# Varying a minibinder against an HPt domain-containing protein

The target is an HPt domain-containing protein from *Pseudoalteromonas*.

Target sequence: MDISNLDRLQVLNEQVMHELLGDDESEINNFRQQFLQQAKSSLQKIASFYREQQFKQIKDEAHYLKTSAKAIGAERCAYYLQQLEDASLALDKAQCKNHIQSLSNEIKGVFRACSTQK

Starting binder: NEDEEGPDGEYRQLMRVWRPLAEAIDRQFRAHAREHNPSLAPMSGMDSRAAPRAFARNLAAALRRRGHRRHR

The predicted pose of the binder on its target:
Amino acid sequence: MDISNLDRLQVLNEQVMHELLGDDESEINNFRQQFLQQAKSSLQKIASFYREQQFKQIKDEAHYLKTSAKAIGAERCAYYLQQLEDASLALDKAQCKNHIQSLSNEIKGVFRACSTQK
Amino acid sequence: NEDEEGPDGEYRQLMRVWRPLAEAIDRQFRAHAREHNPSLAPMSGMDSRAAPRAFARNLAAALRRRGHRRHR
């Protein structure tokens, strides 16, 4: 199903972590930083798997990072990770490339959102 | 053009954009750890299944601490 409401998805939906952890901003920021570390590692692996046409490994890595993205409210990251997972299952290399590029941009968005928080 | 074609070219394209961002992510993590949690370690080098498990364990622990404070 095409998601035509991508504009409604947030770079970082703060309500997700606030519902889990309340106003514990220190813990919330710890998890955001841990997500960025996981995302850094995962994207490096995904790029290598893409180079080697290891679609199963792309799918698995996208699935694992998607779990963490959802937990911190990174809704746009989770969207493109799902798209990447689906494209990998379909062995659609061109779509994988497009979604990896989009994912990289959305991880940058999360990074920027975390840069402005204290 | 020829460096941008095929799997190696596409990989180099991705990494050209990604490397500066990855470095910035590391700098932000280190600054955050120094200010808030000096013992916080990055999950880099962890295998793909281990990283989400570590994240989940850390989240579960945080929820238990919150549960003790909130009683419910």
């Amino acid at each position: 199903m095409d998601i035509s409401n991508l504009d409604r998805l947030q770079v970082l939906n703060e309500q997700v972590m606030h519902e889990l952890l309340g106003d514990d901003e220190s813990e919330i920021n710890n998890f955001r930083q841990q997500f960025l570390q996981q995302a850094k590692s995962s994207l490096q692996k995904i790029a290598s798997f893409y180079r080697e046409q290891q679609f199963k490994q792309i799918k698995d890595e996208a699935h694992y990072l998607k779990t963490s993205a959802k937990a911190i409210g990174a809704e746009r990251c989770a969207y493109y990770l799902q798209q990447l997972e689906d494209a990998s299952l379909a062995l659609d290399k061109a779509q994988c490339k497009n979604h990896i590029q989009s994912l990289s941009n959305e991880i940058k968005g999360v990074f920027r959102a975390c840069s402005t928080q204290k | 053009n020829e460096d941008e074609e095929g799997p190696d070219g596409e990989y180099r394209q991705l990494m050209r954009v990604w490397r500066p961002l990855a470095e910035a992510i590391d700098r932000q993590f280190r600054a955050h750890a120094r200010e808030h949690n000096p013992s916080l370690a990055p999950m880099s080098g962890m295998d793909s299944r281990a990283a989400p498990r570590a994240f989940a364990r850390n989240l579960a622990a945080a929820l238990r601490r919150r549960g003790h404070r909130r009683h419910r």

All structures here are computed models, and all binding outcomes are predictions drawn from them, not measurements.

## Mutant 1: L59M

For L59M, predicted affinity stays about level with the baseline, the best design so far. In binder helix 3, leucine rests against target F31. The flexible methionine keeps that contact and also reaches target M17, without apparent benefit. The starting binder remains the baseline.

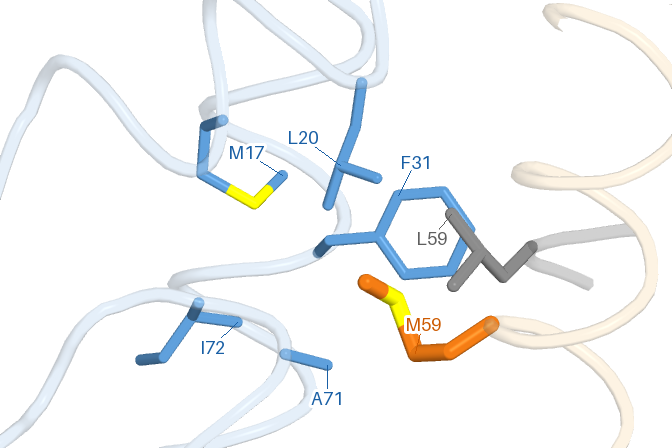
L59M, with the old side chain gray, the new one orange, and target M17, L20, F31, A71 and I72 blue. Each close-up shows one of several predicted models, with close polar atoms joined by dashes; some don't hold up in repeat predictions, and the text doesn't count them.

## Mutant 2: D47E

D47E looks like a wash in the prediction and is not kept. The loop aspartate grazes target K45, whereas glutamate grazes target Q37. Both are acidic and marginal to the interface, which may explain the tolerance.

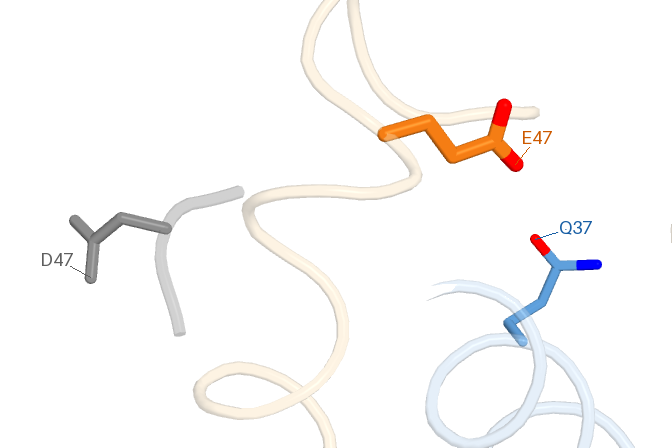
D47E beside target Q37, with the old binder overlaid on the new pose.

## Mutant 3: A62L

A62L leaves predicted binding much as it is, so the baseline stands. In helix 3, alanine meets target F31, while leucine extends to target L21 and E27 too. Contacts lost at binder P7, P42 and M46 may offset the added surface.

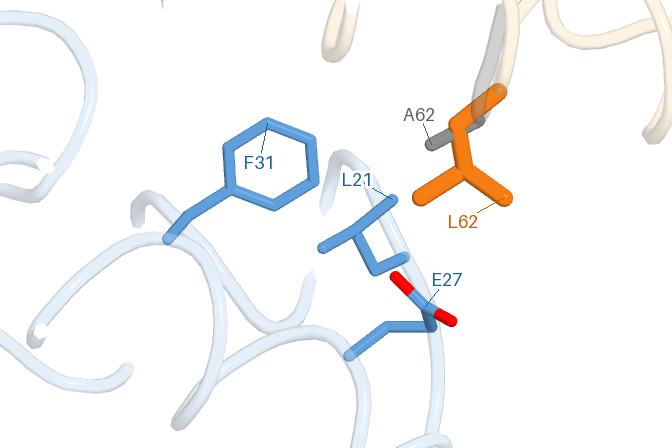
A62L with target L21, E27 and F31.

## Mutant 4: I25N+M46D

I25N+M46D pushes predicted binding sharply downward and is discarded. In the baseline, binder I25 in helix 1 nestles against target L36 and F111, and loop residue M46 hydrogen-bonds to target K45 through its backbone. The mutant cannot be placed reliably. Polar asparagine probably suits the greasy patch poorly, though the new loop charge could also contribute.

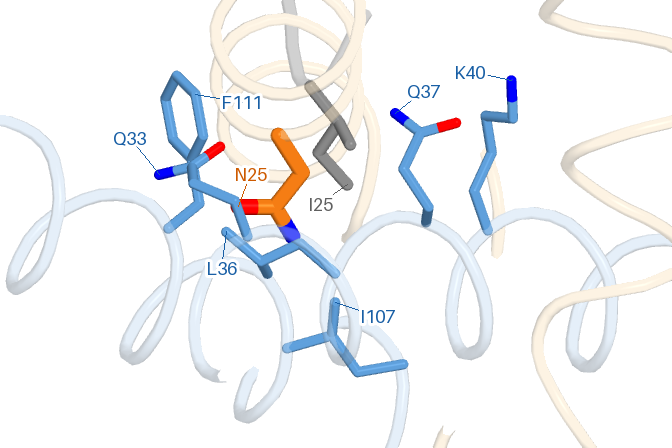
I25N overlaid on the baseline pose, with target residues including L36, I107 and F111.

## Mutant 5: P7N

With P7N, computed affinity holds roughly steady, and the baseline is unchanged. Early in helix 1, proline leans on target R51; asparagine instead hydrogen-bonds to target K93. Neither interaction appears preferable.

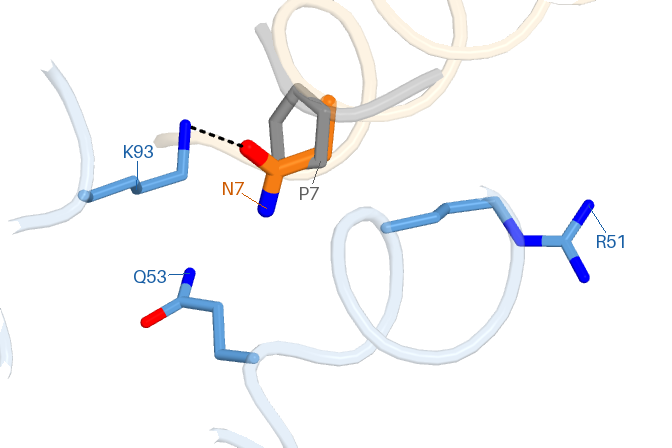
P7N with target R51, Q53 and K93.

## Mutant 6: L21P+A51L

L21P+A51L looks like a large step backward in predicted binding and is dropped. Binder L21 normally lies against target K108 and F111, and binder A51, in helix 3, against target Q38. No dependable pose emerges for the mutant. Proline may disrupt helix 1, or leucine may crowd the alanine site; the pair cannot separate these explanations.

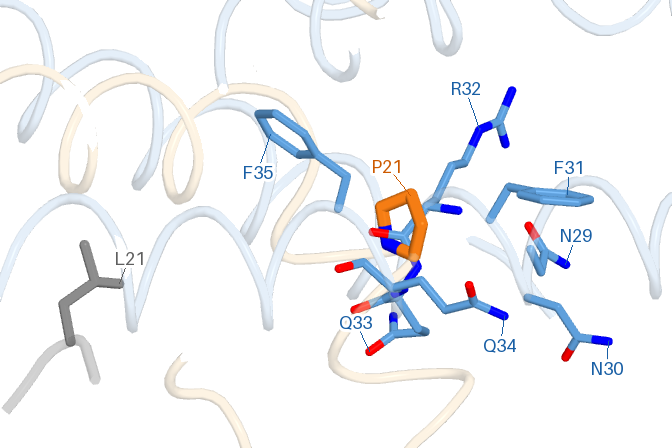
L21P overlaid on the baseline pose, with target N29 through F35 drawn.

## Mutant 7: V17S+R69H

V17S+R69H makes little difference to modeled binding and is not adopted. Position 17 in helix 1 has no lasting target contact with either side chain. In helix 3, histidine gives up the salt bridge from binder R69 to target D24, suggesting that this bridge is dispensable.

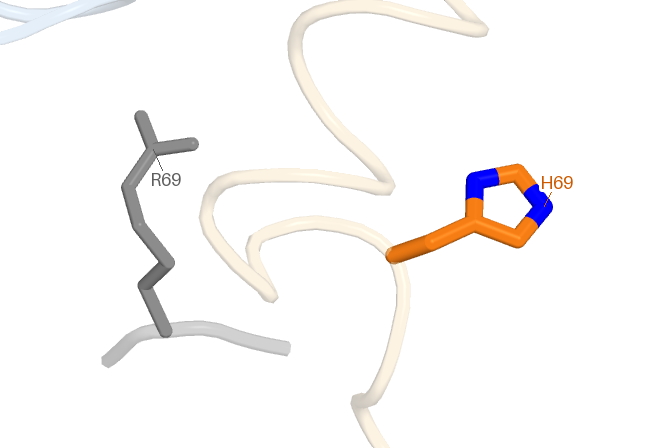
R69H, with the old binder overlaid on the new pose and no target residue near enough to draw.

## Mutant 8: N58G

Basically, N58G moves predicted binding nowhere, so asparagine stays. In helix 3 it touches target F31 and hydrogen-bonds to target Q34, while glycine merely brushes F31. New contacts elsewhere, such as binder P52 with target Q38, may compensate.

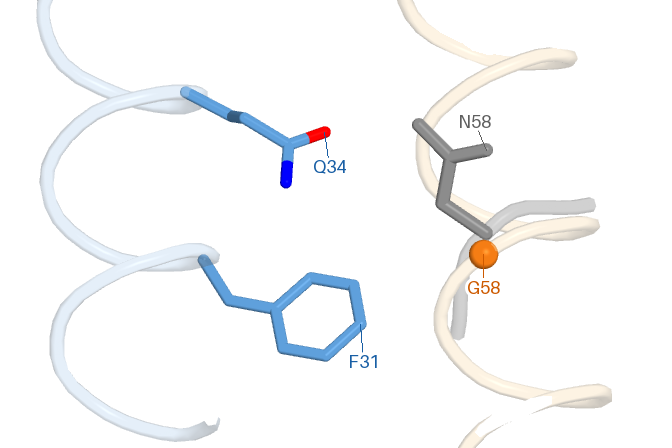
N58G with target F31 and Q34.

## Mutant 9: L21Y+L40I

For L21Y+L40I, expected affinity stays near the baseline, and neither mutation is kept. Tyrosine retains leucine's contacts with target K108 and F111 and adds a hydrogen bond to target R112. In helix 2, isoleucine still meets target Q34. Both sites seem to accept replacements that preserve their packing.

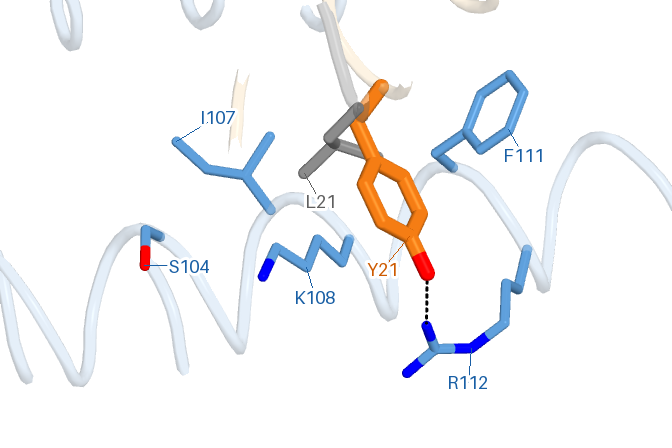
L21Y with target S104, I107, K108, F111 and R112.

## Mutant 10: L14E

L14E looks like a major setback in the prediction and is rejected. Leucine in helix 1 sits against target A47, and the glutamate mutant has no trustworthy pose. Burying a charge against this nonpolar surface is probably costly, because the carboxylate must shed water.

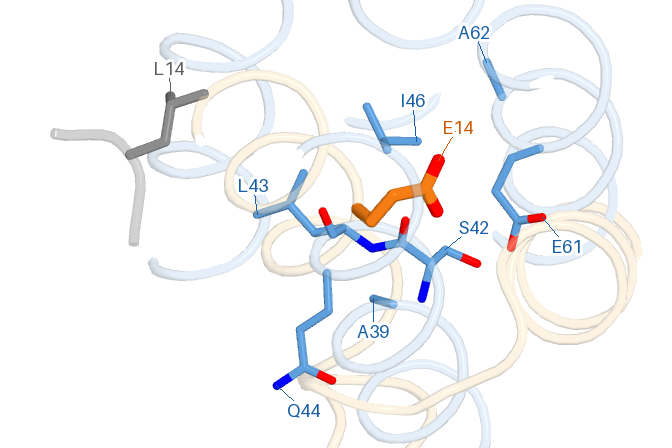
L14E overlaid on the baseline pose, with target residues including L43, Q44 and I46.

## Mutant 11: D8M+R65L

D8M+R65L strengthens predicted binding and becomes the baseline. In helix 1, methionine replaces a salt bridge to target R51 with packing against it. In helix 3, leucine loses arginine's bridge to target E27 and finds no regular partner.

Elsewhere, binder L14 gains target Q101 and binder S48 gains target S41 and K45, while other contacts fade. These shifts do not clearly explain the gain, and neither mutation can take sole credit.

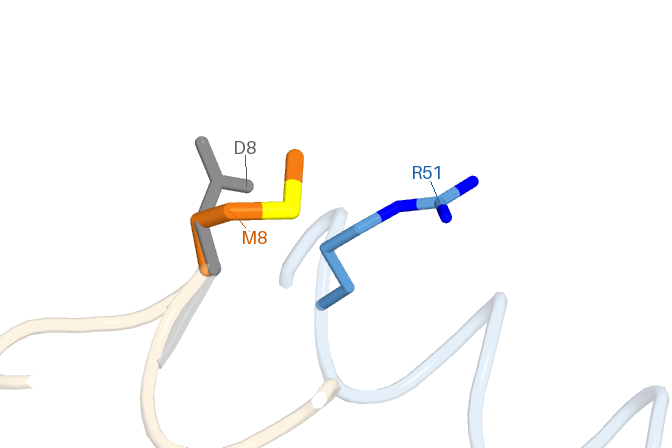
D8M beside target R51.

## Mutant 12: D26Q

D26Q drives computed binding far downward, so the baseline keeps aspartate. From helix 1, D26 hydrogen-bonds to target Q37 and forms a salt bridge with target K40. The mutant adopts a different pose in which glutamine has no stable contact. In this sequence context, the charge may help hold the binder in place.

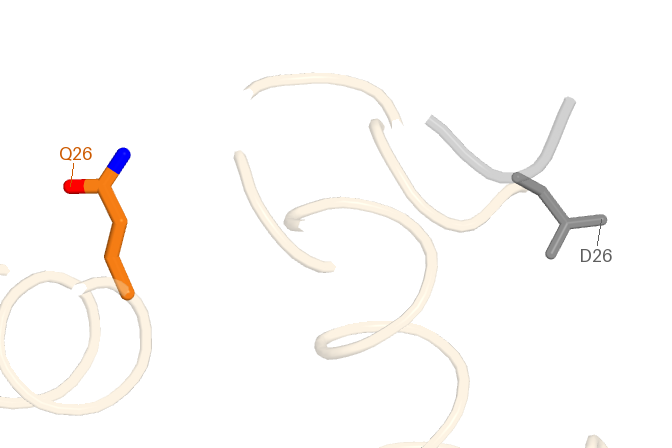
D26Q, with the old binder overlaid on the new pose and no target residue within drawing range.

## Mutant 13: P52Q+R66E

For P52Q+R66E, predicted affinity falls steeply, and the pair is discarded. Both sites lie in helix 3: P52 touches target Q38, while R66 lies against target L21, hydrogen-bonds to its backbone and pairs with target D24. The mutant's placement is uncertain. Glutamate could repel D24, although losing proline may matter too.

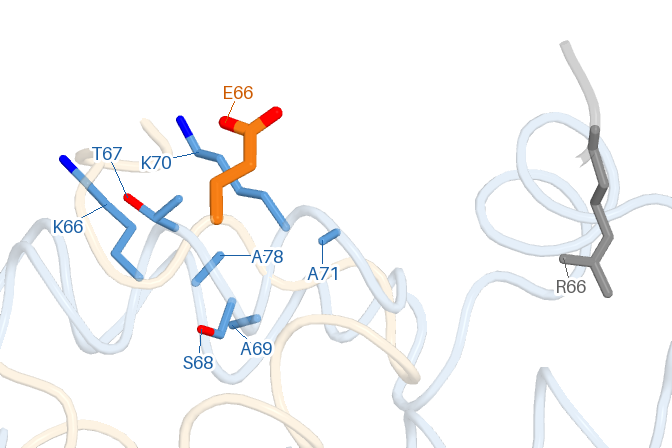
R66E overlaid on the baseline pose, with target K66 through A71 and A78 drawn.

## Mutant 14: S44L

S44L looks like an improvement in predicted binding and joins the baseline. Serine in helix 2 skims target Q37 and K40, and leucine only skims Q37, so direct contact explains little. Leucine favors helices and may steady this segment. Elsewhere, binder L14 shifts from target Q101 to A47, and binder D26 regains packing against target K40.

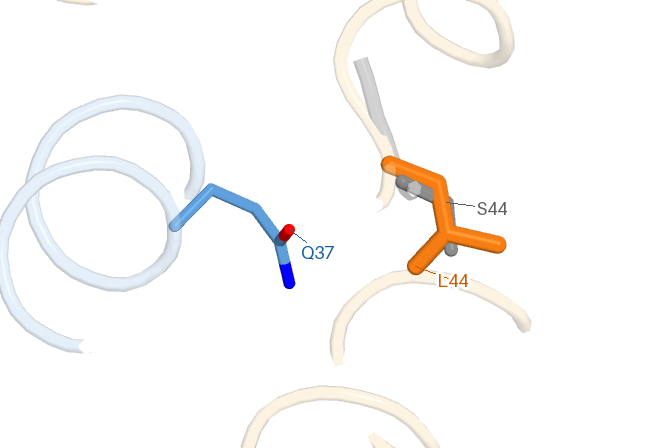
S44L beside target Q37.

## Mutant 15: M43Q

M43Q greatly weakens predicted binding and is not kept. In helix 2, glutamine preserves methionine's contact with target Q34 and even adds a hydrogen bond to it. However, the backbones of binder G45 and M46 lose their hydrogen bonds to target Q37 and S41, respectively. Methionine may help position that neighboring stretch.

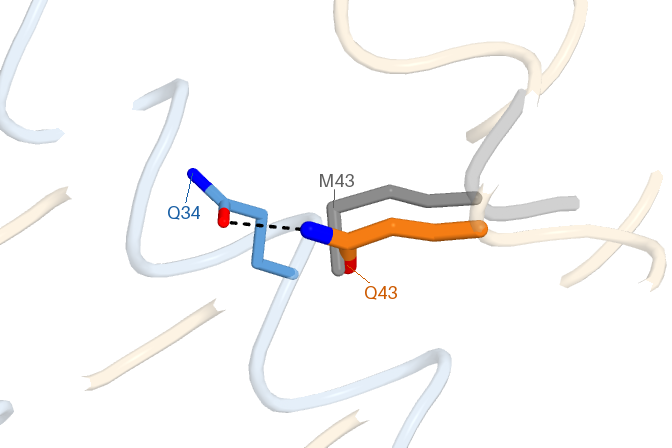
M43Q beside target Q34.

## Mutant 16: Y11D+L44F

Y11D+L44F sends modeled binding far below the baseline, which stands. Binder Y11 in helix 1 covers target A47, S48 and R51 and hydrogen-bonds to target Q44, whereas binder L44 only brushes target Q37. The mutant yields no reliable pose. Losing the tyrosine ring is a plausible cause, but the bulkier residue at 44 cannot be excluded.

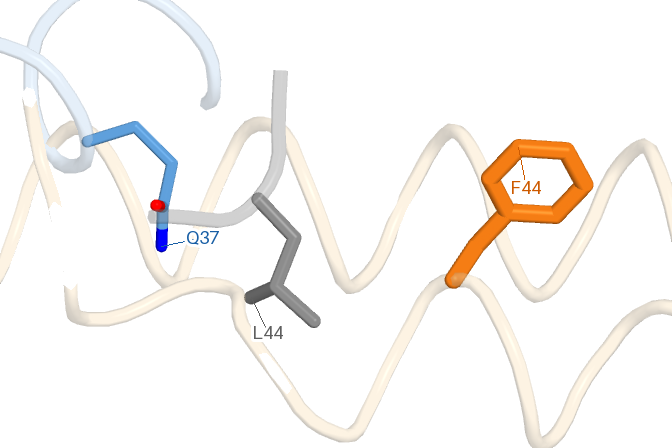
L44F overlaid on the baseline pose, beside target Q37.

## Mutant 17: F29D

For F29D, predicted affinity drops heavily, so phenylalanine stays. Its ring spans target Q33 and Q37 from helix 1. Aspartate touches and hydrogen-bonds to Q37 but leaves Q33, and binder Q28 loses its hydrogen bond to Q33 as well. A broad ring seems to suit these glutamines better than a small charged group.

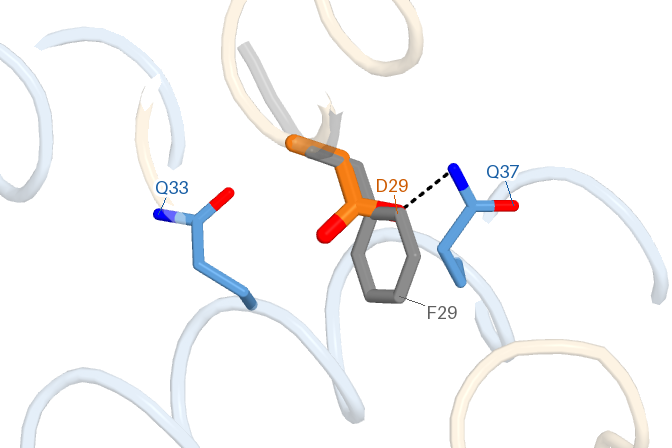
F29D with target Q33 and Q37.

## Mutant 18: M43Q+A51E

M43Q+A51E looks like a big step backward in the prediction and is dropped. Binder M43 and A51 meet target Q34 and Q38, respectively, but neither replacement holds a contact. M43Q is already very damaging alone, so the effect of A51E remains unclear.

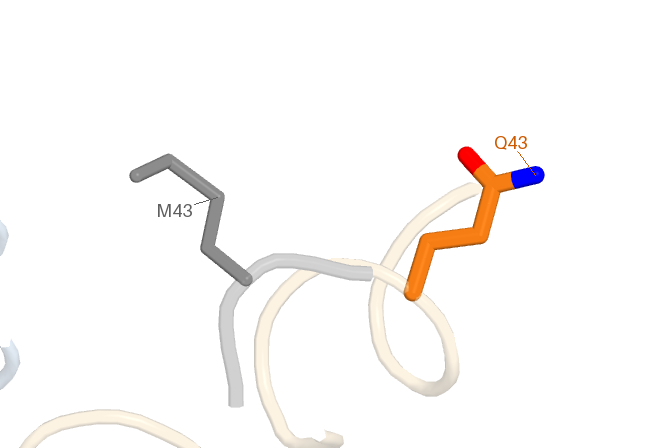
M43Q, with the old binder overlaid on the new pose and no target residue close enough to show.

## Mutant 19: M8D+D26Q

M8D+D26Q strengthens predicted binding and becomes the baseline. The restored D8 only grazes target R51, which methionine rested against. Binder Q26 loses the salt bridge to target K40 but still lies against it and hydrogen-bonds to target Q37. Binder I25 gains contact with target K40, binder F29 with target Q34, and the binder's M43 backbone bonds to target Q37.

Unlike in mutant 12, D26Q now accompanies D8 and L44. Its effect apparently depends on one or both.

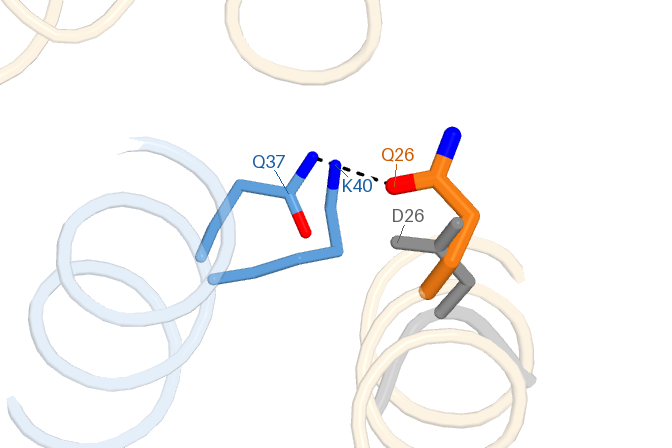
D26Q with target Q37 and K40.

## The resulting design

Mutant 19 is the best overall. It carries D26Q+S44L+R65L relative to the starting binder and is predicted to bind far better, with a confidently modeled interface.

Final sequence: NEDEEGPDGEYRQLMRVWRPLAEAIQRQFRAHAREHNPSLAPMLGMDSRAAPRAFARNLAAALRLRGHRRHR

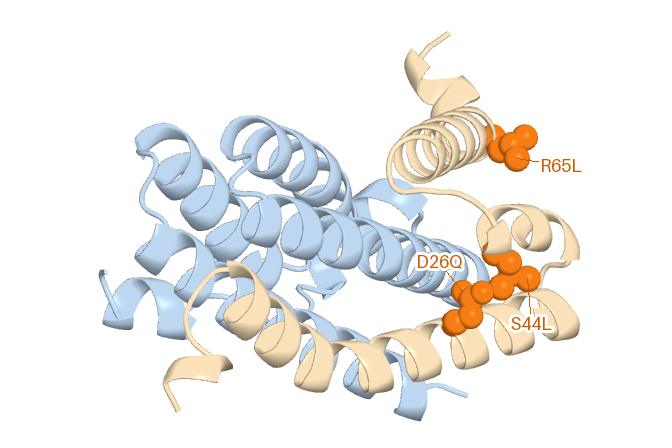
The final complex, with the target pale blue, the binder pale orange and the side chains changed by D26Q+S44L+R65L as orange spheres.

## What this target wants

The predictions favor a hydrophobic and aromatic face on binder helix 1: L14 near target A47 or I100 and Q101, and F29 across target Q33 and Q37. Binder Y11, L21 and I25 fit this pattern, though the evidence comes from paired mutations. Binder W18 and F55 make broad contacts but are untested.

In helix 2, the models prefer methionine over glutamine at 43 and leucine over serine at 44. Binder position 26 suits a hydrogen-bonding partner for target Q37, aspartate or glutamine depending on context. A positive side chain at 66 probably suits target D24, whereas the salt bridges at 65 and 69 appear expendable.

The predictions argue against acidic residues at 14 and 29 and, less directly, against aspartate at 11, proline at 21, asparagine at 25 and charge reversal at 66. They favor preserving nonpolar packing over adding an isolated hydrogen bond.